# Editing a minibinder against staphylococcal complement inhibitor

The target is staphylococcal complement inhibitor from *Staphylococcus aureus*.

Target sequence: STSLPTSNEYQNEKLANELKSLLDELNVNELATGSLNTYYKRTIKISGQKAMYALKSKDFKKMSEAKYQLQKIYNEIDEALKSKY

Starting binder sequence: SLSKKDKKKIEKEIKKFKKDIEKHMNLLVKEYKKNGSIKKKLDKINEKVLKRQDKSYEVIMKIAGYSDEGWDFLQQIYSLIDKFDKLGKFLNN

Computed backbone of the complex, before any changes:
């Protein structure tokens, strides 16, 4: 029968879903680096690779680190695009 | 787990990657010493680092896939790139 997930299982699944959502936005954010220097293009690609690895592992610490790094570069790209105006 | 042969192949690639990254770091220092700025060369060198990282990523992924060992080897690559980025930020200040 089906049972409710434990707190740890819930936290892990929530994190995996958040990371998957960020990965769904990868292509759009990669395209956004087209008007920025290649540091941003390289950094987002590395962060995406790390995130995909972490998601496949389902390891909480790896996914947490990868989420942070991916979200950080997305924010940096957004700020860089805003500062051009 | 990875065979001894497969581990050696990845370790050889990481050693080669390390040499290549250090070469690019030296190029940044040389450019800074020559011109007082790395701005003219930084973007092109970043592009070369991107292509080099892609090569190492593909070697590790092909051999190790999404394994814990693959993750650990990739962290070595990413650590070296982090050192390169810190140097670039320092010199581009």
């Amino acid at each position: 029968s089906t049972s409710l997930p434990t707190s740890n299982e819930y936290q892990n699944e929530k994190l995996a879903n958040e990371l998957k959502s960020l990965l769904d936005e990868l292509n759009v954010n990669e395209l956004a680096t087209g008007s920025l220097n290649t540091y941003y293009k390289r950094t987002i690609k590395i962060s995406g690779q790390k995130a995909m690895y972490a998601l496949k592992s389902k390891d909480f610490k790896k996914m947490s680190e990868a989420k942070y790094q991916l979200q950080k570069i997305y924010n940096e790209i957004d700020e860089a695009l805003k500062s051009k105006y | 787990s990875l065979s001894k042969k497969d581990k050696k192949k990845i370790e050889k690639e990481i050693k080669k990657f390390k040499k290549d990254i250090e070469k690019h770091m030296n190029l940044l220092v040389k450019e800074y010493k020559k011109n007082g700025s790395i701005k003219k060369k930084l973007d092109k060198i970043n592009e070369k680092v991107l292509k080099r990282q892609d090569k190492s990523y593909e070697v590790i992924m092909k051999i190790a896939g999404y394994s814990d060992e693959g993750w650990d080897f990739l962290q070595q690559i990413y650590s070296l790139i982090d050192k390169f980025d810190k140097l670039g930020k320092f010199l581009n200040n």

Every structure and binding outcome described here is a computed prediction, not a measurement.

## D54E and I81V

The starting design is our first reference. Its D54, in helix 2, forms a salt bridge with target K45, and its I81, in helix 3, rests against target I46. D54E lengthens the acid, while I81V trims the hydrophobic side chain.

Computed binding is essentially unchanged, so the reference stays. E54 keeps the salt bridge, V81 touches target I46 and R42, and binder F84 also meets R42. Both edits preserve the original chemistry, which may be why little changes.

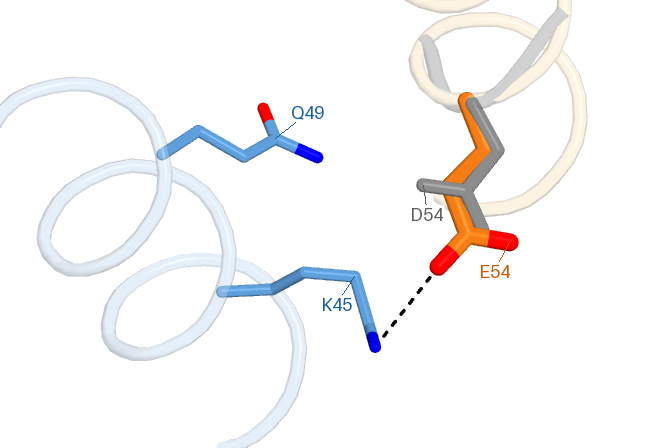
D54E near target K45 and Q49, with the old side chain in gray, the new one in orange and target residues in blue. Dashes in these pictures mark polar contacts in a single prediction; a bond that most other predictions lack is treated as absent in the text.

## L27K and I81V

L27K puts a charge at a helix 1 position that has no lasting contact with the target. I81V shortens the side chain lying against target I46.

This mutant slightly underperforms in silico and is set aside. K27 stays off the interface, and V81 still reaches I46. The hydrogen bond to target Q49 passes from binder Q53 to D54, and binder Y66 loses target M52. Either edit could be behind these shifts.

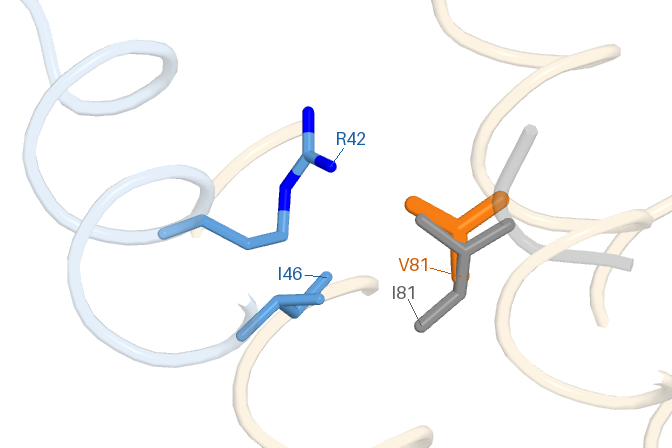
I81V beside target R42 and I46.

## L27K, N46D, Y57H and L74N

L27K now accompanies three interface edits. In helix 2, binder N46 touches target T38 and Y39 and hydrogen-bonds to R42, while Y57 lies against target Q49. In helix 3, L74 touches target Y53.

The mutant comes out about level in silico, and the reference stands. D46 forms a salt bridge with R42, H57 stays against Q49, and N74 adds a hydrogen bond to Y53. Lost packing against target Y39 and K45 may offset those polar gains.

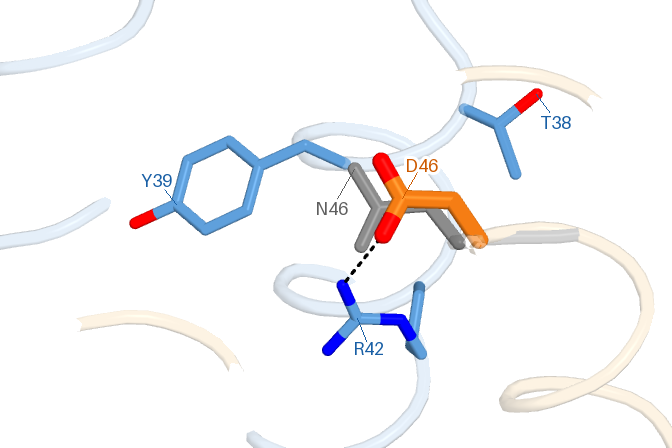
N46D among target T38, Y39 and R42.

## L42I, D54E, Y66D and S79K

Y66D replaces a ring in the binder's loop between helices 2 and 3, where it lies against target M52, Y53 and K56. D54E extends the partner of target K45. Binder L42 and S79 make no consistent target contact.

Computed binding drops sharply, and no reliable bound arrangement emerges. Exchanging a broad aromatic surface for a small acid is a plausible cause, though the other edits cannot be cleared.

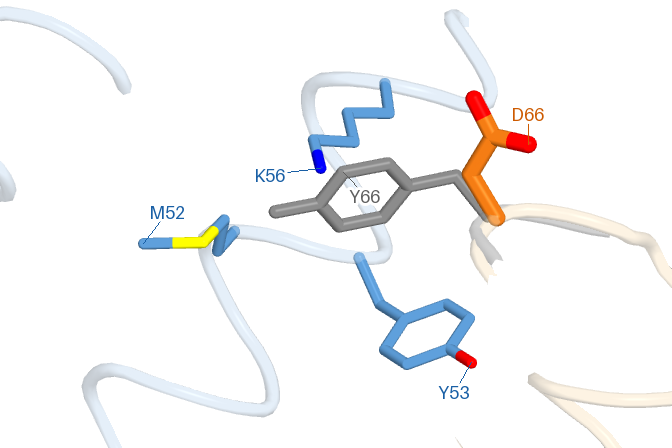
Y66D with target M52, Y53 and K56.

## Y57H and I81V

Both edits shrink a binder side chain: Y57 touches target Q49, and I81 touches target I46.

The pair underperforms badly in silico, leaving the binder's placement uncertain. Each edit has already appeared in a mutant with little or no penalty, and the contacts do not explain this result.

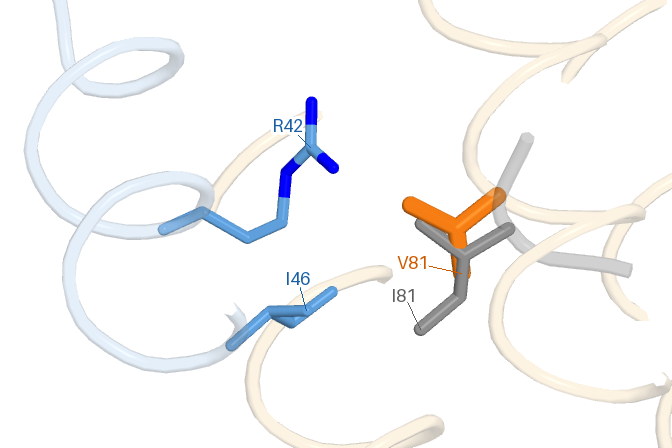
I81V near target R42 and I46.

## D54E, Y57H, L74Q and I81V

The same two edits, facing target Q49 and I46, are joined by D54E at the salt bridge to target K45 and L74Q at the leucine touching target Y53.

Computed binding goes up by a large margin, and this mutant becomes the reference. Q74 keeps the packing against Y53 and adds a hydrogen bond, while H57 gains one to Q49. E54 holds the salt bridge, and V81 touches target R42 and I46.

Glutamine plausibly suits a tyrosine neighbor, offering methylene groups to the ring and an amide for hydrogen bonding. Still, the difference from the previous mutant is D54E and L74Q together, so neither earns sole credit.

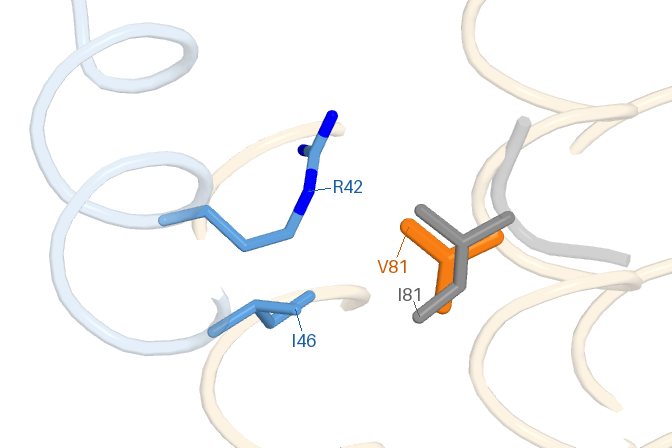
I81V alongside target R42 and I46.

## L27K and N46D

In the new reference, binder N46 touches target T38 and hydrogen-bonds to R42. N46D makes that amide an acid of similar size, and L27K adds a charge away from the interface.

The mutant slightly outperforms the reference in silico, and both edits are carried forward. D46 keeps T38 and forms a salt bridge with R42, although binder V81 loses touch with that arginine. Charge pairing is a reasonable explanation, but K27 may contribute.

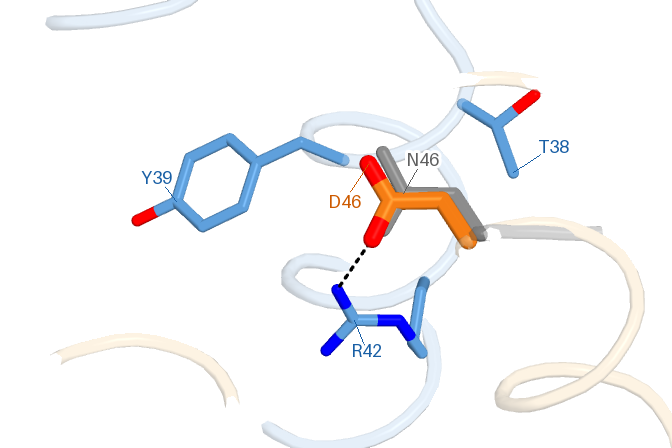
N46D with target T38, Y39 and R42.

## H57Y and V81I

These edits restore two starting residues. Binder H57 currently touches and hydrogen-bonds to target Q49, and V81 sits against target I46.

Computed binding edges up, making this the reference. Y57 touches Q49 without the hydrogen bond, and I81 keeps I46. The larger side chains may fill the interface a little better. Evidently the earlier predicted gain survives without histidine and valine.

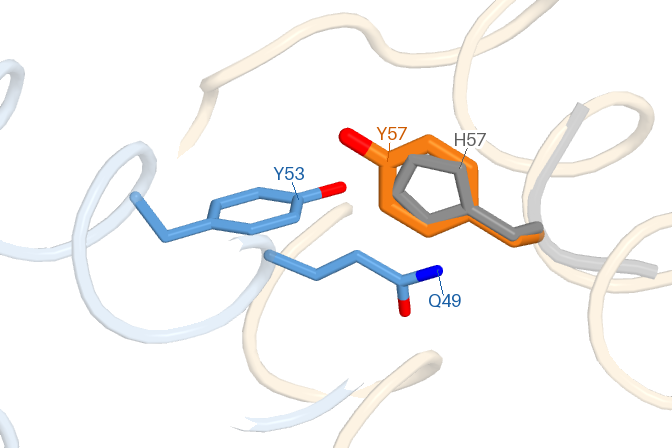
H57Y near target Q49 and Y53.

## Y57L and Y66W

Y57L replaces the binder ring lying on target Q49. Y66W enlarges the loop ring that meets target M52, Y53 and K56.

In silico, the mutant falls far below the reference. L57 still touches Q49, and W66 adds Q49 to the old ring's partners. However, target Y53 loses its packing with binder M61 and its backbone hydrogen bond with binder G65. The bulkier ring may displace the loop, so a residue can gain contacts while its neighbors lose theirs.

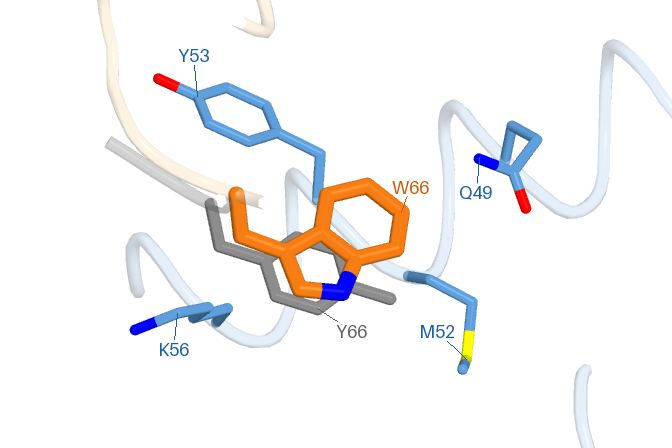
Y66W among target Q49, M52, Y53 and K56.

## Y57F and Y78L

Y57F removes the hydroxyl from the ring beside target Q49. Y78L replaces a helix 3 tyrosine that lies across target I46 and K50 and hydrogen-bonds to Q49.

Computed binding goes down steeply, with no dependable model of the complex. Leucine can supply neither the reach nor the hydrogen bond of Y78, making it the likelier cause, though it is not tested alone.

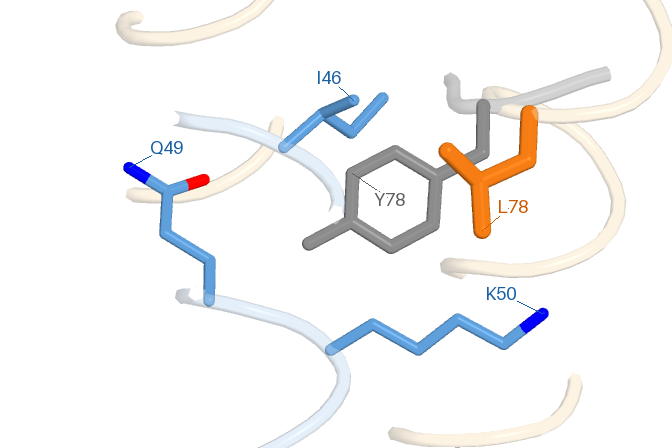
Y78L beside target I46, Q49 and K50.

## Q53S and W71Q

Binder Q53, in helix 2, touches target I46 and hydrogen-bonds to Q49. Binder W71, in helix 3, contacts target K50, Y53 and K62. Each becomes a smaller polar residue.

This mutant greatly underperforms in silico and cannot be placed with confidence. Serine is probably too short to stand in for glutamine, and glutamine lacks tryptophan's broad packing face.

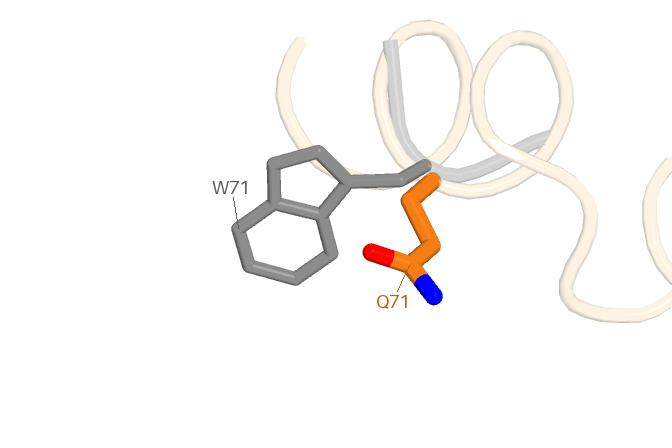
W71Q, with the old binder laid onto the new pose and no target residue near enough to draw.

## Y57F, Y66E, Q75D and K83D

Y57F alters the ring on target Q49, and Y66E puts an acid where the loop meets target M52, Y53 and K56. Helix 3 also gains acids at Q75, which only grazes target K50, and K83, which has no regular partner.

The result is a large fall in computed binding and an unresolved binding position. Although this target face is rich in lysine, added negative charge apparently does not make up for what is removed, most obviously the Y66 ring.

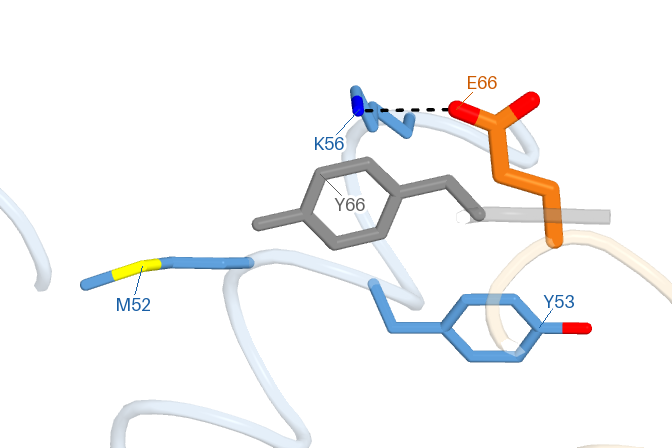
Y66E near target M52, Y53 and K56.

## Q53F, G65L, Q74R and D85I

All four binder residues make polar contacts. Q53 hydrogen-bonds to target Q49, the G65 backbone and Q74 bond to target Y53, and D85 pairs with target R42 while touching Y39.

The mutant underperforms by a wide margin in silico, and its pose is unreliable. Phenylalanine and isoleucine cannot reproduce the old side-chain bonds, leucine may strain the loop, and arginine may be repelled by target lysines. These possibilities cannot be separated here.

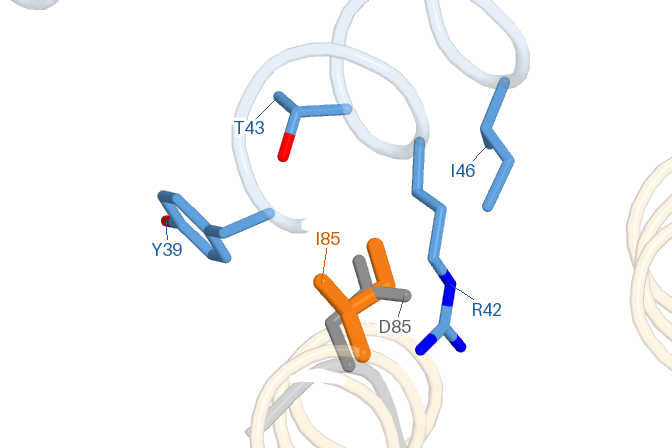
D85I with target Y39, R42, T43 and I46, the old binder overlaid on the new pose.

## V49Q and W71V

V49Q makes a helix 2 residue resting on target R42 longer and polar. W71V shrinks the side chain spanning target K50, Y53 and K62.

Computed binding plunges, and no convincing complex is modelled. Both a polar and a hydrophobic replacement of W71 have now fared poorly. That suggests its size and shape matter, although each came with another edit.

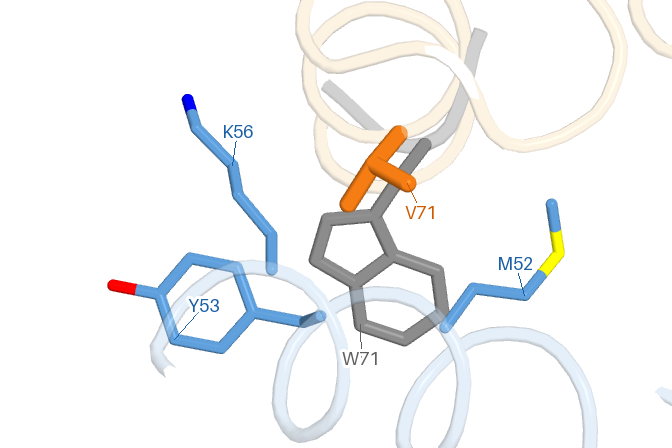
W71V with target M52, Y53 and K56, the old binder superimposed on the new pose.

## D46N and Q74L

Two binder positions return to their starting residues. D46 has the salt bridge to target R42, and Q74 touches and hydrogen-bonds to target Y53.

The reversal strongly underperforms in silico. N46 makes a hydrogen bond in place of the salt bridge, and L74 keeps only the packing. Binder D68 and W71 also lose target K62, while binder D43 gains contacts around target N37 and T38. E54 is still present, so it is not sufficient for the predicted improvement: D46, Q74 or both appear to matter.

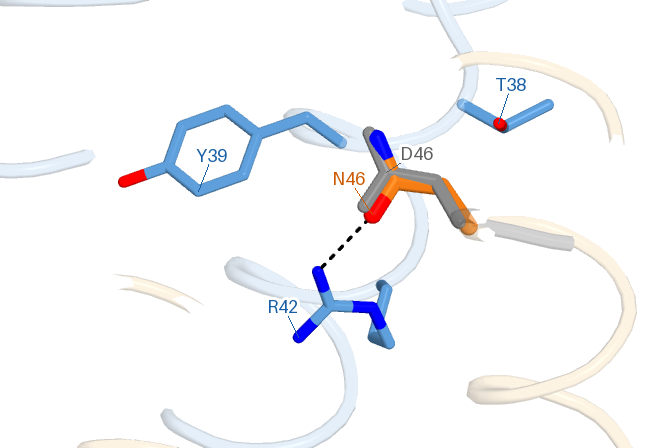
D46N beside target T38, Y39 and R42.

## L50D and D85Q

L50D puts an acid where helix 2 leans on target K41 and R42. D85Q neutralizes the helix 3 acid that pairs with R42 and touches target Y39.

Computed binding goes down heavily. D50 gains a salt bridge to R42 but leaves K41, and Q85 trades its salt bridge for a hydrogen bond. Binder V49 loses R42, and binder D43 loses its bonds to target T38. Lysine and arginine have long hydrocarbon stems, and leucine may serve better by covering them than an acid does by seeking their charge.

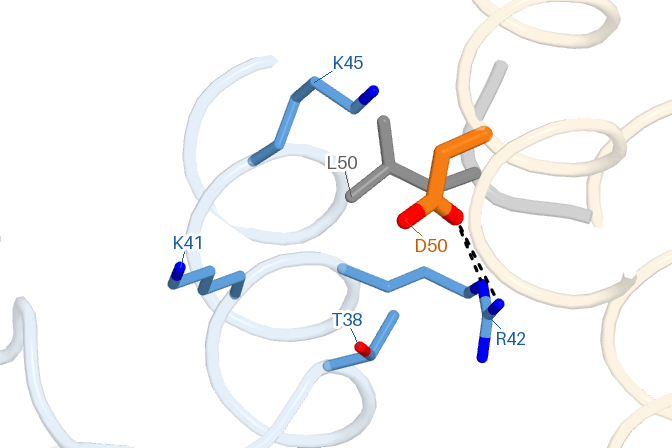
L50D among target T38, K41, R42 and K45.

## Q53Y, Y57W, Y66D and Y78L

Binder Q53 and Y57, both in contact with target Q49, grow larger. Rings are removed at binder Y66, against target M52, Y53 and K56, and at Y78, against target I46 and K50.

This combination underperforms severely in silico. The binder's new Y53 keeps a hydrogen bond to Q49, and W57 reaches the target's Y53. But D66 loses M52, L78 only brushes its partners, and binder Q74 loses its hydrogen bond. New bulk on helix 2 seems unable to replace the rings lost elsewhere.

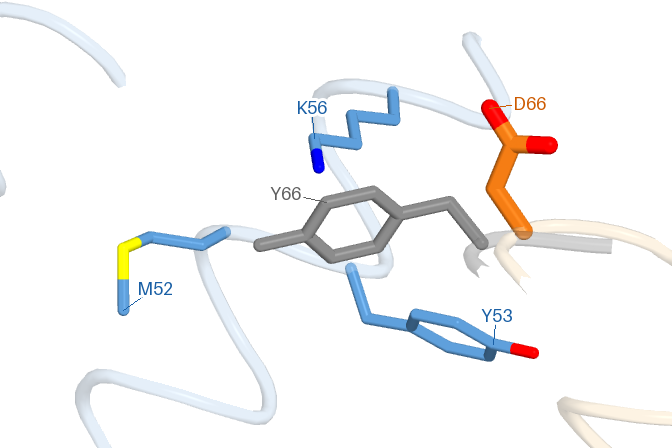
Y66D alongside target M52, Y53 and K56.

## D43K, Q53Y, M61K and Y78L

Lysines replace binder D43, which hydrogen-bonds to target T38, and M61, which touches target Y53. Q53Y and Y78L alter residues that each contact target I46 and Q49.

Computed binding is far lower, with no trustworthy placement. A lysine side chain cannot accept hydrogen bonds as aspartate does, and it brings positive charge toward a positive surface. The missing Y78 ring may add to the cost.

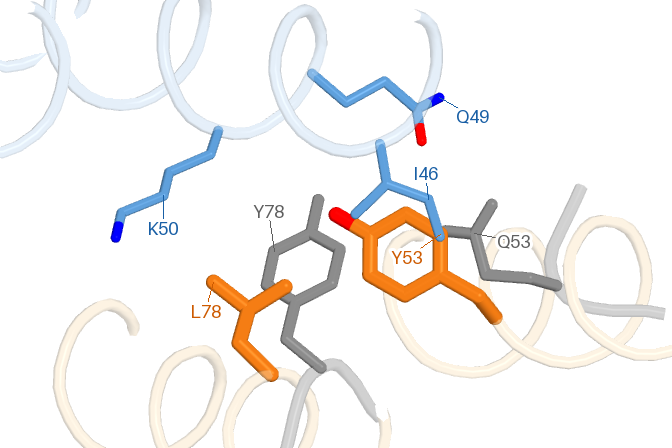
Q53Y and Y78L near target I46, Q49 and K50.

## L50W and Y66W

Tryptophan replaces both binder L50, against target K41 and R42, and Y66, against target M52, Y53 and K56.

The mutant greatly underperforms the reference in silico. Both new rings keep the old partners, but the contacts at target T38 change: binder D43 exchanges its hydrogen bonds for one through its backbone, and binder D46 loses its packing. The extra bulk may shift how the binder sits, though the contacts only partly explain so large a drop.

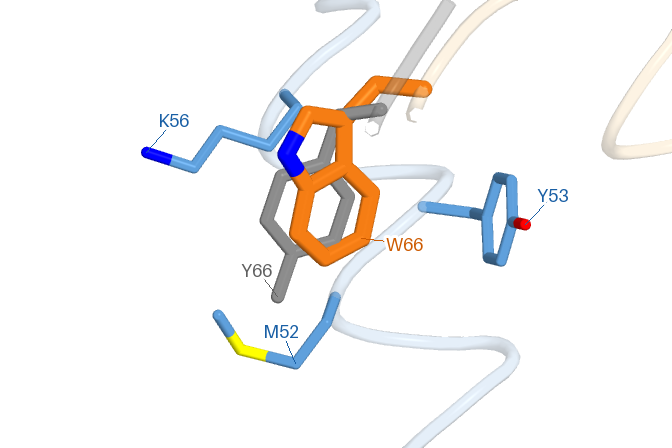
Y66W with target M52, Y53 and K56.

## The resulting design: L27K, N46D, D54E and L74Q

The best design overall is the reference reached after H57Y and V81I. It retains L27K, N46D, D54E and L74Q, far outperforms the start in silico, and has a confidently predicted interface.

Final binder sequence: SLSKKDKKKIEKEIKKFKKDIEKHMNKLVKEYKKNGSIKKKLDKIDEKVLKRQEKSYEVIMKIAGYSDEGWDFQQQIYSLIDKFDKLGKFLNN

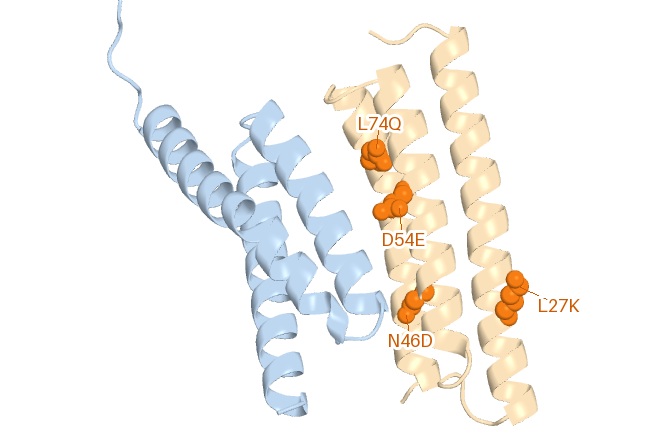
The whole final complex, with the target in pale blue, the binder in pale orange and side chains that differ from the start as orange spheres.

## What this target wants from a binder

The predictions favor acids placed to meet particular target charges: binder D46 and D85 at R42, E54 at K45, and D68 at K62. They also favor hydrogen-bonding side chains, with binder D43 at target T38, Q53 at target Q49 and Q74 at target Y53. The clearest support is for D46 and Q74 as a pair, since reverting them together sharply lowers computed binding.

For packing, the favored binder keeps its aromatic residues. Y66 and W71 surround target Y53, helped by M61 and the G65 backbone, while Y78 covers target I46 and K50. Medium hydrophobic side chains suit binder V49 and L50 against target R42, and I81 against target I46. Y57, on target Q49, and I81 are together only slightly preferred to histidine and valine.

The predictions disfavor mutants that remove the rings at binder positions 66, 71 or 78, put tryptophan at 50 or 66, introduce charges at 50 or 61, or give up the acids at 43 or 85. Because those edits all came in combinations, each warning is an inference. Overall, the predictions favor adding well-placed polar partners while leaving the existing packing intact.